# Nanobody substitutions against a helix-turn-helix regulator

The target, a helix-turn-helix transcriptional regulator from Cytobacillus, or possibly one domain of it: MGDNVYGNTGVNLKVLRLKNGLTQKEVAAATGLSHRTISNLENNKNFPQRGNLAKLAKLYGVTVEEITEANRKVEAPLE

The starting nanobody: QVQLQESGGGLVQPGGSLRLSCAASGTISSINVLGWYRQAPGKERELVASIFSDGITNYAESVEGRFTISRDNVKNTLYLQMNSLKPEDTAMYYCRDVLGSSWGQGTQVTVSS

The two are predicted to dock like this:
Amino acid sequence: MGDNVYGNTGVNLKVLRLKNGLTQKEVAAATGLSHRTISNLENNKNFPQRGNLAKLAKLYGVTVEEITEANRKVEAPLE
Amino acid sequence: QVQLQESGGGLVQPGGSLRLSCAASGTISSINVLGWYRQAPGKERELVASIFSDGITNYAESVEGRFTISRDNVKNTLYLQMNSLKPEDTAMYYCRDVLGSSWGQGTQVTVSS
Repeated sequence: MGDNVYGNTGVNLKVLRLKNGLTQKEVAAATGLSHRTISNLENNKNFPQRGNLAKLAKLYGVTVEEITEANRKVEAPLE
Repeated sequence: QVQLQESGGGLVQPGGSLRLSCAASGTISSINVLGWYRQAPGKERELVASIFSDGITNYAESVEGRFTISRDNVKNTLYLQMNSLKPEDTAMYYCRDVLGSSWGQGTQVTVSS
């Protein structure tokens, strides 16, 4: 079993954060998640809980499916 | 783009209260998440409170229970009510579209006896 069991979730989250110019601490504060949770999700260290992904999707203006989709190119959130 | 301008800062004693205002030049109802940041001298800027367009709010641990963020979409104004102020809250405060790219001038809050 390879690291791909999580799909592109960690990479997609990191790309979304960096495209928006945010630090992990800012994302944590904006979503009410811990900084450790953000770091772990971006590095595929924890299986992504749907509730946590929903908060991040809300922040970035995308769907949870956009975060977890393996073949989707993730862009900066549009208005 | 909507321009945001901070006001309401000042000098206050420990335990006191201040209410910061953030006036927008246009409609804020479509802005997904607005936030208040602060930066003390020699420290990194930090997001202390956020509010989503649907009204959900989040706070940094250092201010939870003491600060309240609110938005008025009719007046296009964001507020930060700061109670039980501590010297550690001394900083320049900024309001911002959390996903935006620009910063205002800020408003200074100084908590000192």

The site comprises target residues N20, E26, A29, A30, T31, K58, L59 and Y60 in helices, and G21, L22, G32 and G61 in loops. Numbering is sequential along each chain, with no antibody scheme. All structures and outcomes here are computed, and none has been measured in an experiment.

Initially, binder N32 in CDR1 hydrogen-bonds to the backbone of target K58 and L59. In CDR2, S50 and N58 bond to the target's A30 backbone, F52 lies against target K58 and L59, and D54 forms a salt bridge with that lysine. Framework Y37 and L47 meet target E26, while L99 in CDR3 contacts target N20 and L59.

Each candidate modifies the incumbent, the best design so far. Substitution positions always refer to the binder.

## 1. Positions 56 and 98

What follows from I to V at position 56 in CDR2 and V to I at position 98 in CDR3?

The modelled interface improves. V56 grazes target K58, as isoleucine did. Where V98 only brushed target L22 and L59, the larger I98 rests against L22. That hydrophobic contact may explain the gain, though neither substitution is tested alone. Both carry forward.

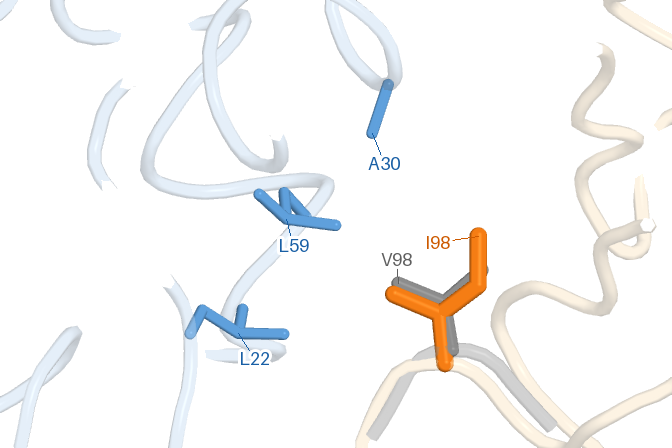
V to I at position 98 near target L22, A30 and L59, with the old side chain gray, the new one orange and the target's residues blue. These views use one predicted model apiece and draw its polar contacts as dashes; only those that persist from model to model count as bonds in the text.

## 2. Positions 33 and 50

How does a candidate fare with V to I at position 33 in CDR1 and S to N at position 50 in CDR2?

It underperforms in silico, and the incumbent stays. I33 turns a faint touch on target L59 into packing. N50 keeps serine's bond to the target's A30 backbone and also presses against that residue, while binder L99 gains contact with target Y60. These added contacts do not explain the decline.

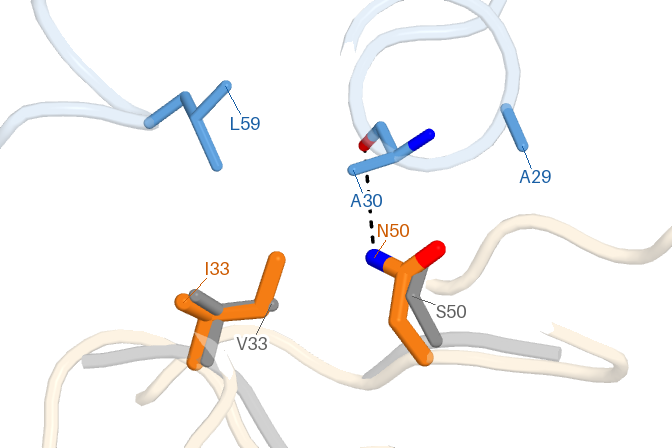
S to N at position 50 and V to I at position 33, with target A29, A30 and L59.

## 3. Positions 52 and 59

What is the effect of F to Y at position 52 and Y to W at position 59, both in CDR2?

This candidate outperforms the incumbent in silico and replaces it. Y52 keeps the ring against target K58 and L59 and adds a hydrogen bond to the target's A30 backbone, as binder S50 loses its own. W59 skims target A29, where tyrosine had no steady contact, and binder V56 settles against target K58. Tyrosine's ability to both pack and bond plausibly helps, although W59 may contribute.

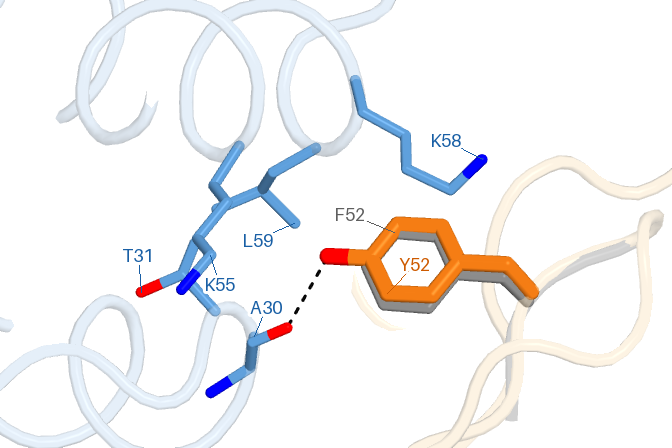
F to Y at position 52, with target A30, T31, K55, K58 and L59.

## 4. Positions 32 and 58

What happens with N to Y at position 32 and N to L at position 58?

The modelled interface deteriorates sharply, leaving no reliable pose. In the incumbent, binder N32 bonds to the backbone of target K58 and L59, while binder N58 bonds to that of target A30 and lies along A30, T31 and G32. Tyrosine is much bulkier than asparagine, and leucine has no polar group, so either could disturb this fit.

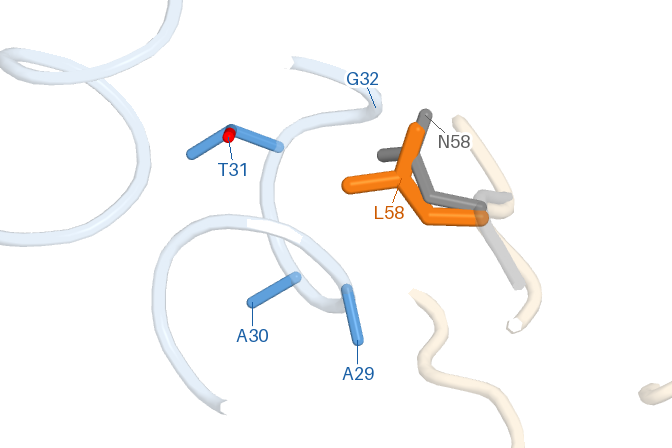
N to L at position 58, overlaid on the incumbent's pose beside target A29, A30, T31 and G32.

## 5. Positions 58 and 99

Where do N to S at position 58 and L to R at position 99 lead?

The modelled interface holds about level, and neither is kept. S58 bonds to the backbone of target A29 and G32 instead of A30, and packs only against A30. R99 preserves leucine's contact with target N20 and adds hydrogen bonds to N20 and the Y60 backbone. Extra bonds bring no net gain here, perhaps because burying polar groups costs them their water.

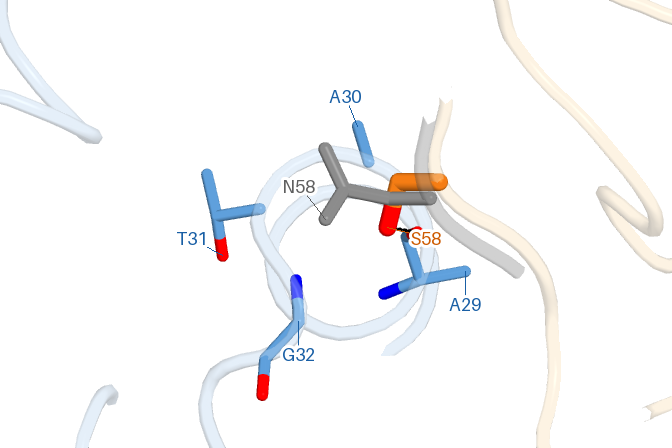
N to S at position 58, with target A29, A30, T31 and G32.

## 6. Positions 59 and 99

How do W to Y at position 59 and L to Y at position 99 compare with the incumbent?

They underperform badly in silico, with no dependable placement on the target. W59 only skims target A29, and earlier incumbents have tyrosine there. Suspicion therefore leans toward position 99, where a rigid ring may fit poorly in leucine's place against target N20.

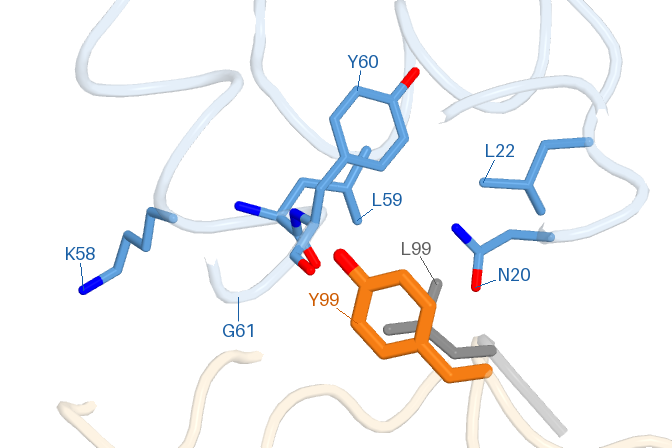
L to Y at position 99, overlaid on the incumbent's pose near target N20, L22, L59 and Y60.

## 7. Positions 50 and 54

What comes of S to Y at position 50 and D to L at position 54?

The modelled interface deteriorates severely, and the pose becomes uncertain. The incumbent's small S50 lightly touches target A29 and A30, where there may be little room for a ring. Leucine also cannot reproduce D54's salt bridge with target K58. Either change could be responsible.

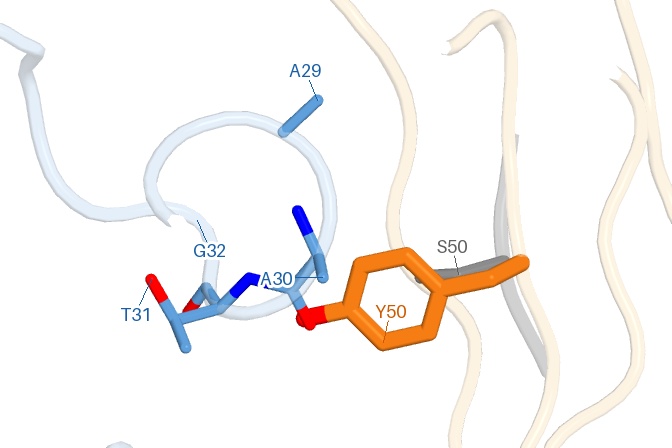
S to Y at position 50, overlaid on the incumbent's pose beside target A29, A30, T31 and G32.

## 8. Positions 58 and 98

What results from N to M at position 58 and I to L at position 98?

The modelled interface improves, and both join the incumbent. M58 gives up asparagine's backbone bond and its contact with target G32, but still lies against target A30 and T31. L98 brushes target N20 and L59 as well as the L22 and A30 that isoleucine touched. Binder Y37 loses its bond to target E26. A better nonpolar fit may outweigh the lost bonds, but the credit cannot be divided.

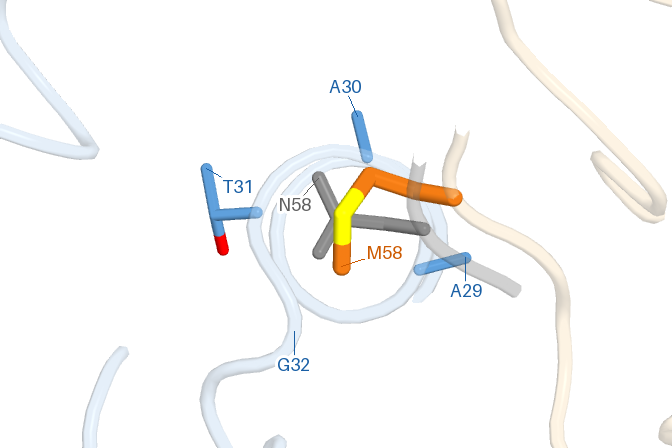
N to M at position 58, with target A29, A30, T31 and G32.

## 9. Positions 52 and 56

How does the design respond to Y to E at position 52 and V to I at position 56?

It underperforms by a wide margin in silico and has no trustworthy pose. Glutamate removes the ring that covers target K58 and L59 and bonds to the A30 backbone, putting a charge near a hydrophobic surface. That seems the likelier cause, since I56, replacing a valine that rests on target K58, is accommodated in the starting design.

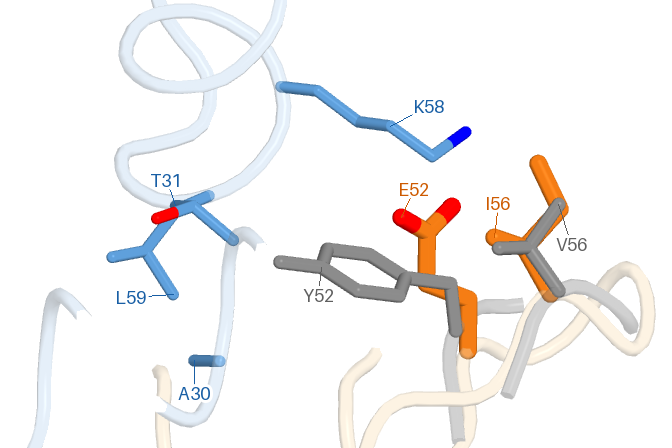
Y to E at position 52 and V to I at position 56, overlaid on the incumbent's pose near target A30, T31, K58 and L59.

## 10. Positions 59 and 99

What do W to M at position 59 and L to F at position 99 produce?

The modelled interface deteriorates greatly. M59 loses tryptophan's light touch on target A29. Yet F99 reaches target L22 and L59 in addition to N20, and binder Y37 regains its bond to target E26, so the contacts leave the size of the drop unexplained. As in candidate 6, a ring at position 99 coincides with removal of W59, and their effects cannot be separated.

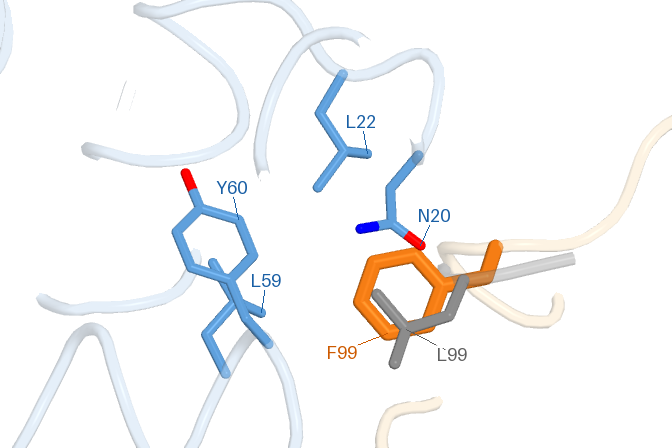
L to F at position 99, with target N20, L22, L59 and Y60.

## 11. Positions 32 and 100

What follows N to Y at position 32 together with G to T at position 100 in CDR3?

The candidate heavily underperforms in silico, and its placement is unresolved. Tyrosine again removes the amide that bonds to the backbone of target K58 and L59, echoing candidate 4. Replacing G100, which grazes target N20, could also restrict the loop's shape.

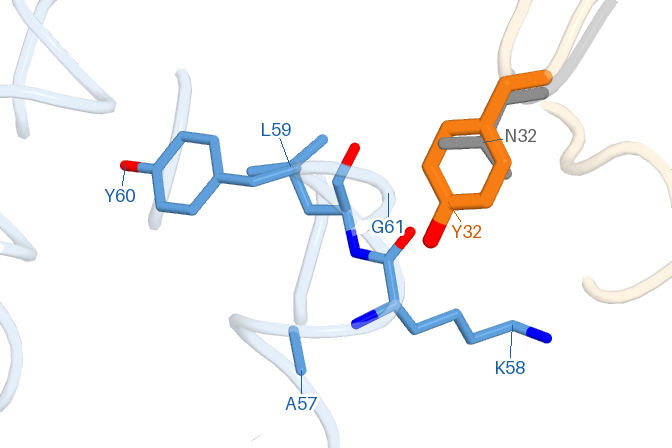
N to Y at position 32, overlaid on the incumbent's pose near target K58, L59, Y60 and G61.

## 12. Positions 52 and 98

How do Y to I at position 52 and L to I at position 98 fare?

The modelled interface deteriorates steeply, with no credible pose. I98 replaces a leucine that makes only light contacts, and it appears in earlier incumbents. The loss of Y52 is thus more suspect: isoleucine offers neither a flat ring for target K58 and L59 nor a hydroxyl for the A30 backbone.

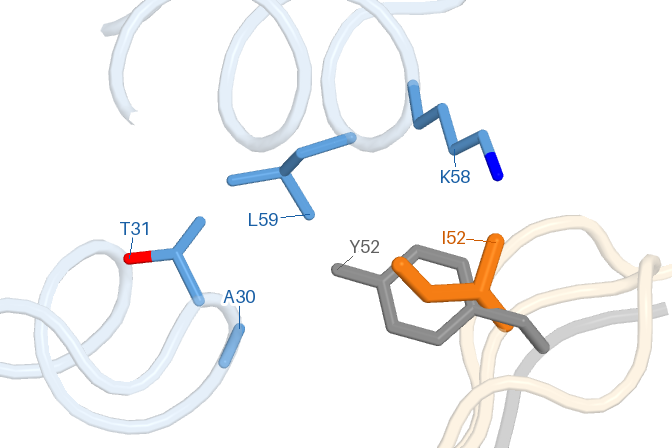
Y to I at position 52, with target A30, T31, K58 and L59.

## 13. Positions 32 and 99

What is the outcome of N to L at position 32 and L to R at position 99?

The pair underperforms drastically in silico, leaving the pose in doubt. Arginine, replacing the leucine beside target N20, is tolerated in candidate 5, which points toward position 32. Leucine is close to asparagine in size but cannot supply its bonds to the backbone of target K58 and L59, suggesting that polarity matters here.

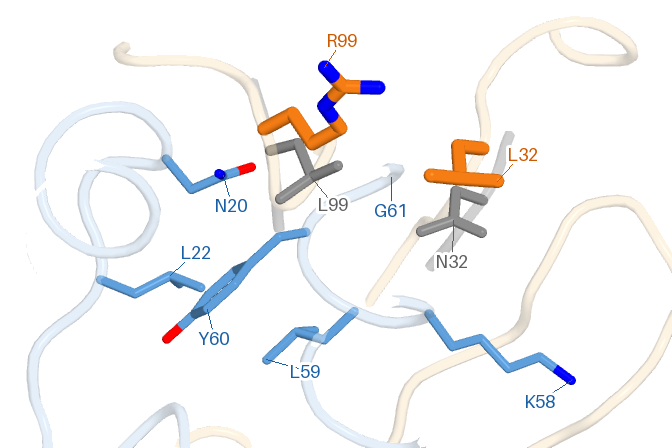
L to R at position 99 and N to L at position 32, with target N20, K58, L59 and Y60.

## 14. Positions 50 and 99

What happens when S to Y at position 50 accompanies L to V at position 99?

The modelled interface deteriorates markedly, and no convincing pose emerges. Y50 recurs from candidate 7, supporting the inference of limited room beside target A29 and A30. The shorter V99 might also fall short of target N20, which leucine reaches.

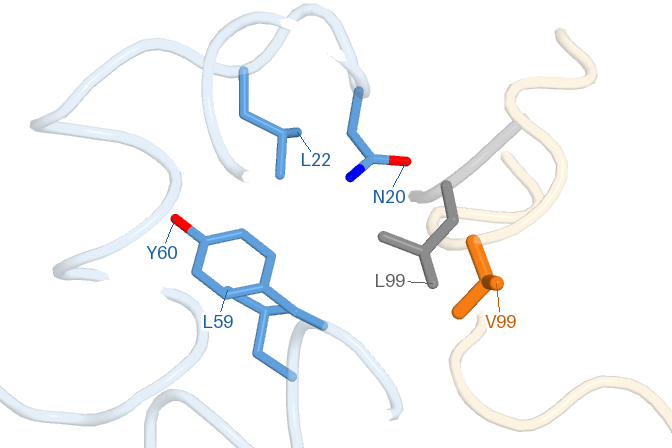
L to V at position 99, overlaid on the incumbent's pose near target N20, L22, L59 and Y60.

## 15. Positions 54 and 58

What is the effect of D to R at position 54 and M to L at position 58?

In silico, the candidate underperforms severely and lacks a settled pose. Arginine replaces the salt bridge to target K58 with potential charge repulsion. Branched leucine, also present in candidate 4, may sit less easily against target A30 and T31 than flexible methionine does.

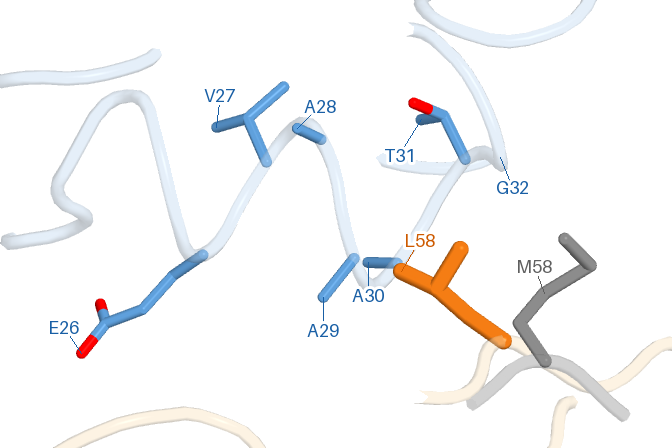
M to L at position 58, overlaid on the incumbent's pose near target A29, A30, T31 and G32.

## 16. Positions 58 and 98

How does the incumbent change with M to N at position 58 and L to W at position 98?

Its modelled interface deteriorates sharply, and the pose cannot be established. Asparagine occupies methionine's place against target A30 and T31 in earlier incumbents, so tryptophan is the likelier problem. Its double ring may overfill the space where leucine brushes target N20, L22, A30 and L59.

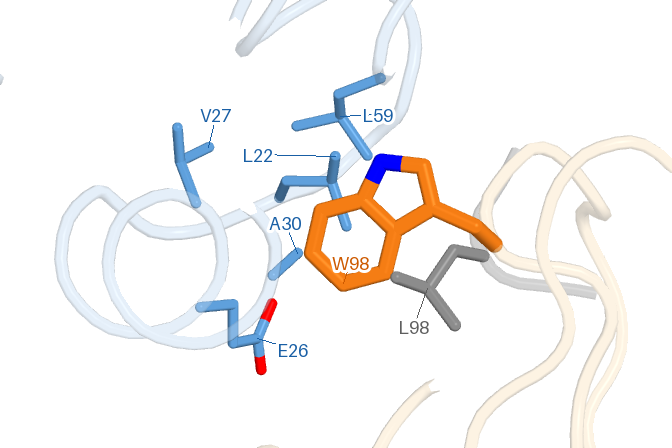
L to W at position 98, overlaid on the incumbent's pose near target L22, E26, A30 and L59.

## What the target wants from a binder

The best design is candidate 8, which carries Y52, V56, M58, L98 and W59. It far outperforms the starting nanobody in silico, and its interface is predicted with confidence.

Its sequence: QVQLQESGGGLVQPGGSLRLSCAASGTISSINVLGWYRQAPGKERELVASIYSDGVTMWAESVEGRFTISRDNVKNTLYLQMNSLKPEDTAMYYCRDLLGSSWGQGTQVTVSS

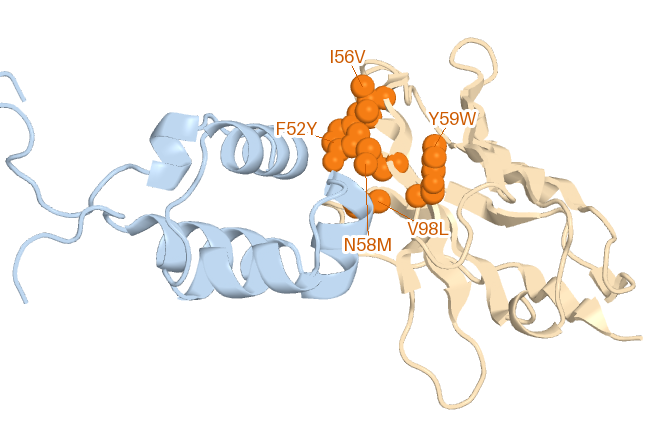
The whole final complex, with the target pale blue, the binder pale orange and side chains that differ from the start as orange spheres.

Around target K58 and L59, the predictions favor binder N32 for backbone hydrogen bonds, an acidic D54 for the salt bridge, and a compact V56 against the lysine. They favor an aromatic residue at position 52, with tyrosine also bonding to the target's A30 backbone.

Along target E26 to T31, the favored binder has a small S50, a flexible M58 and framework Y37 and L47 for packing. Its framework R45 forms a salt bridge with target E26 and bonds to the target's G21 backbone. Near target N20 and L22, medium-sized aliphatic residues at positions 98 and 99 fit the predictions best.

The predictions disfavor candidates that replace binder N32 or D54, remove the ring at 52, put leucine at 58, or add rings at 50, 98 or 99. Because every substitution comes in a pair, these preferences remain inferences, and added contacts alone do not reliably signal a better design.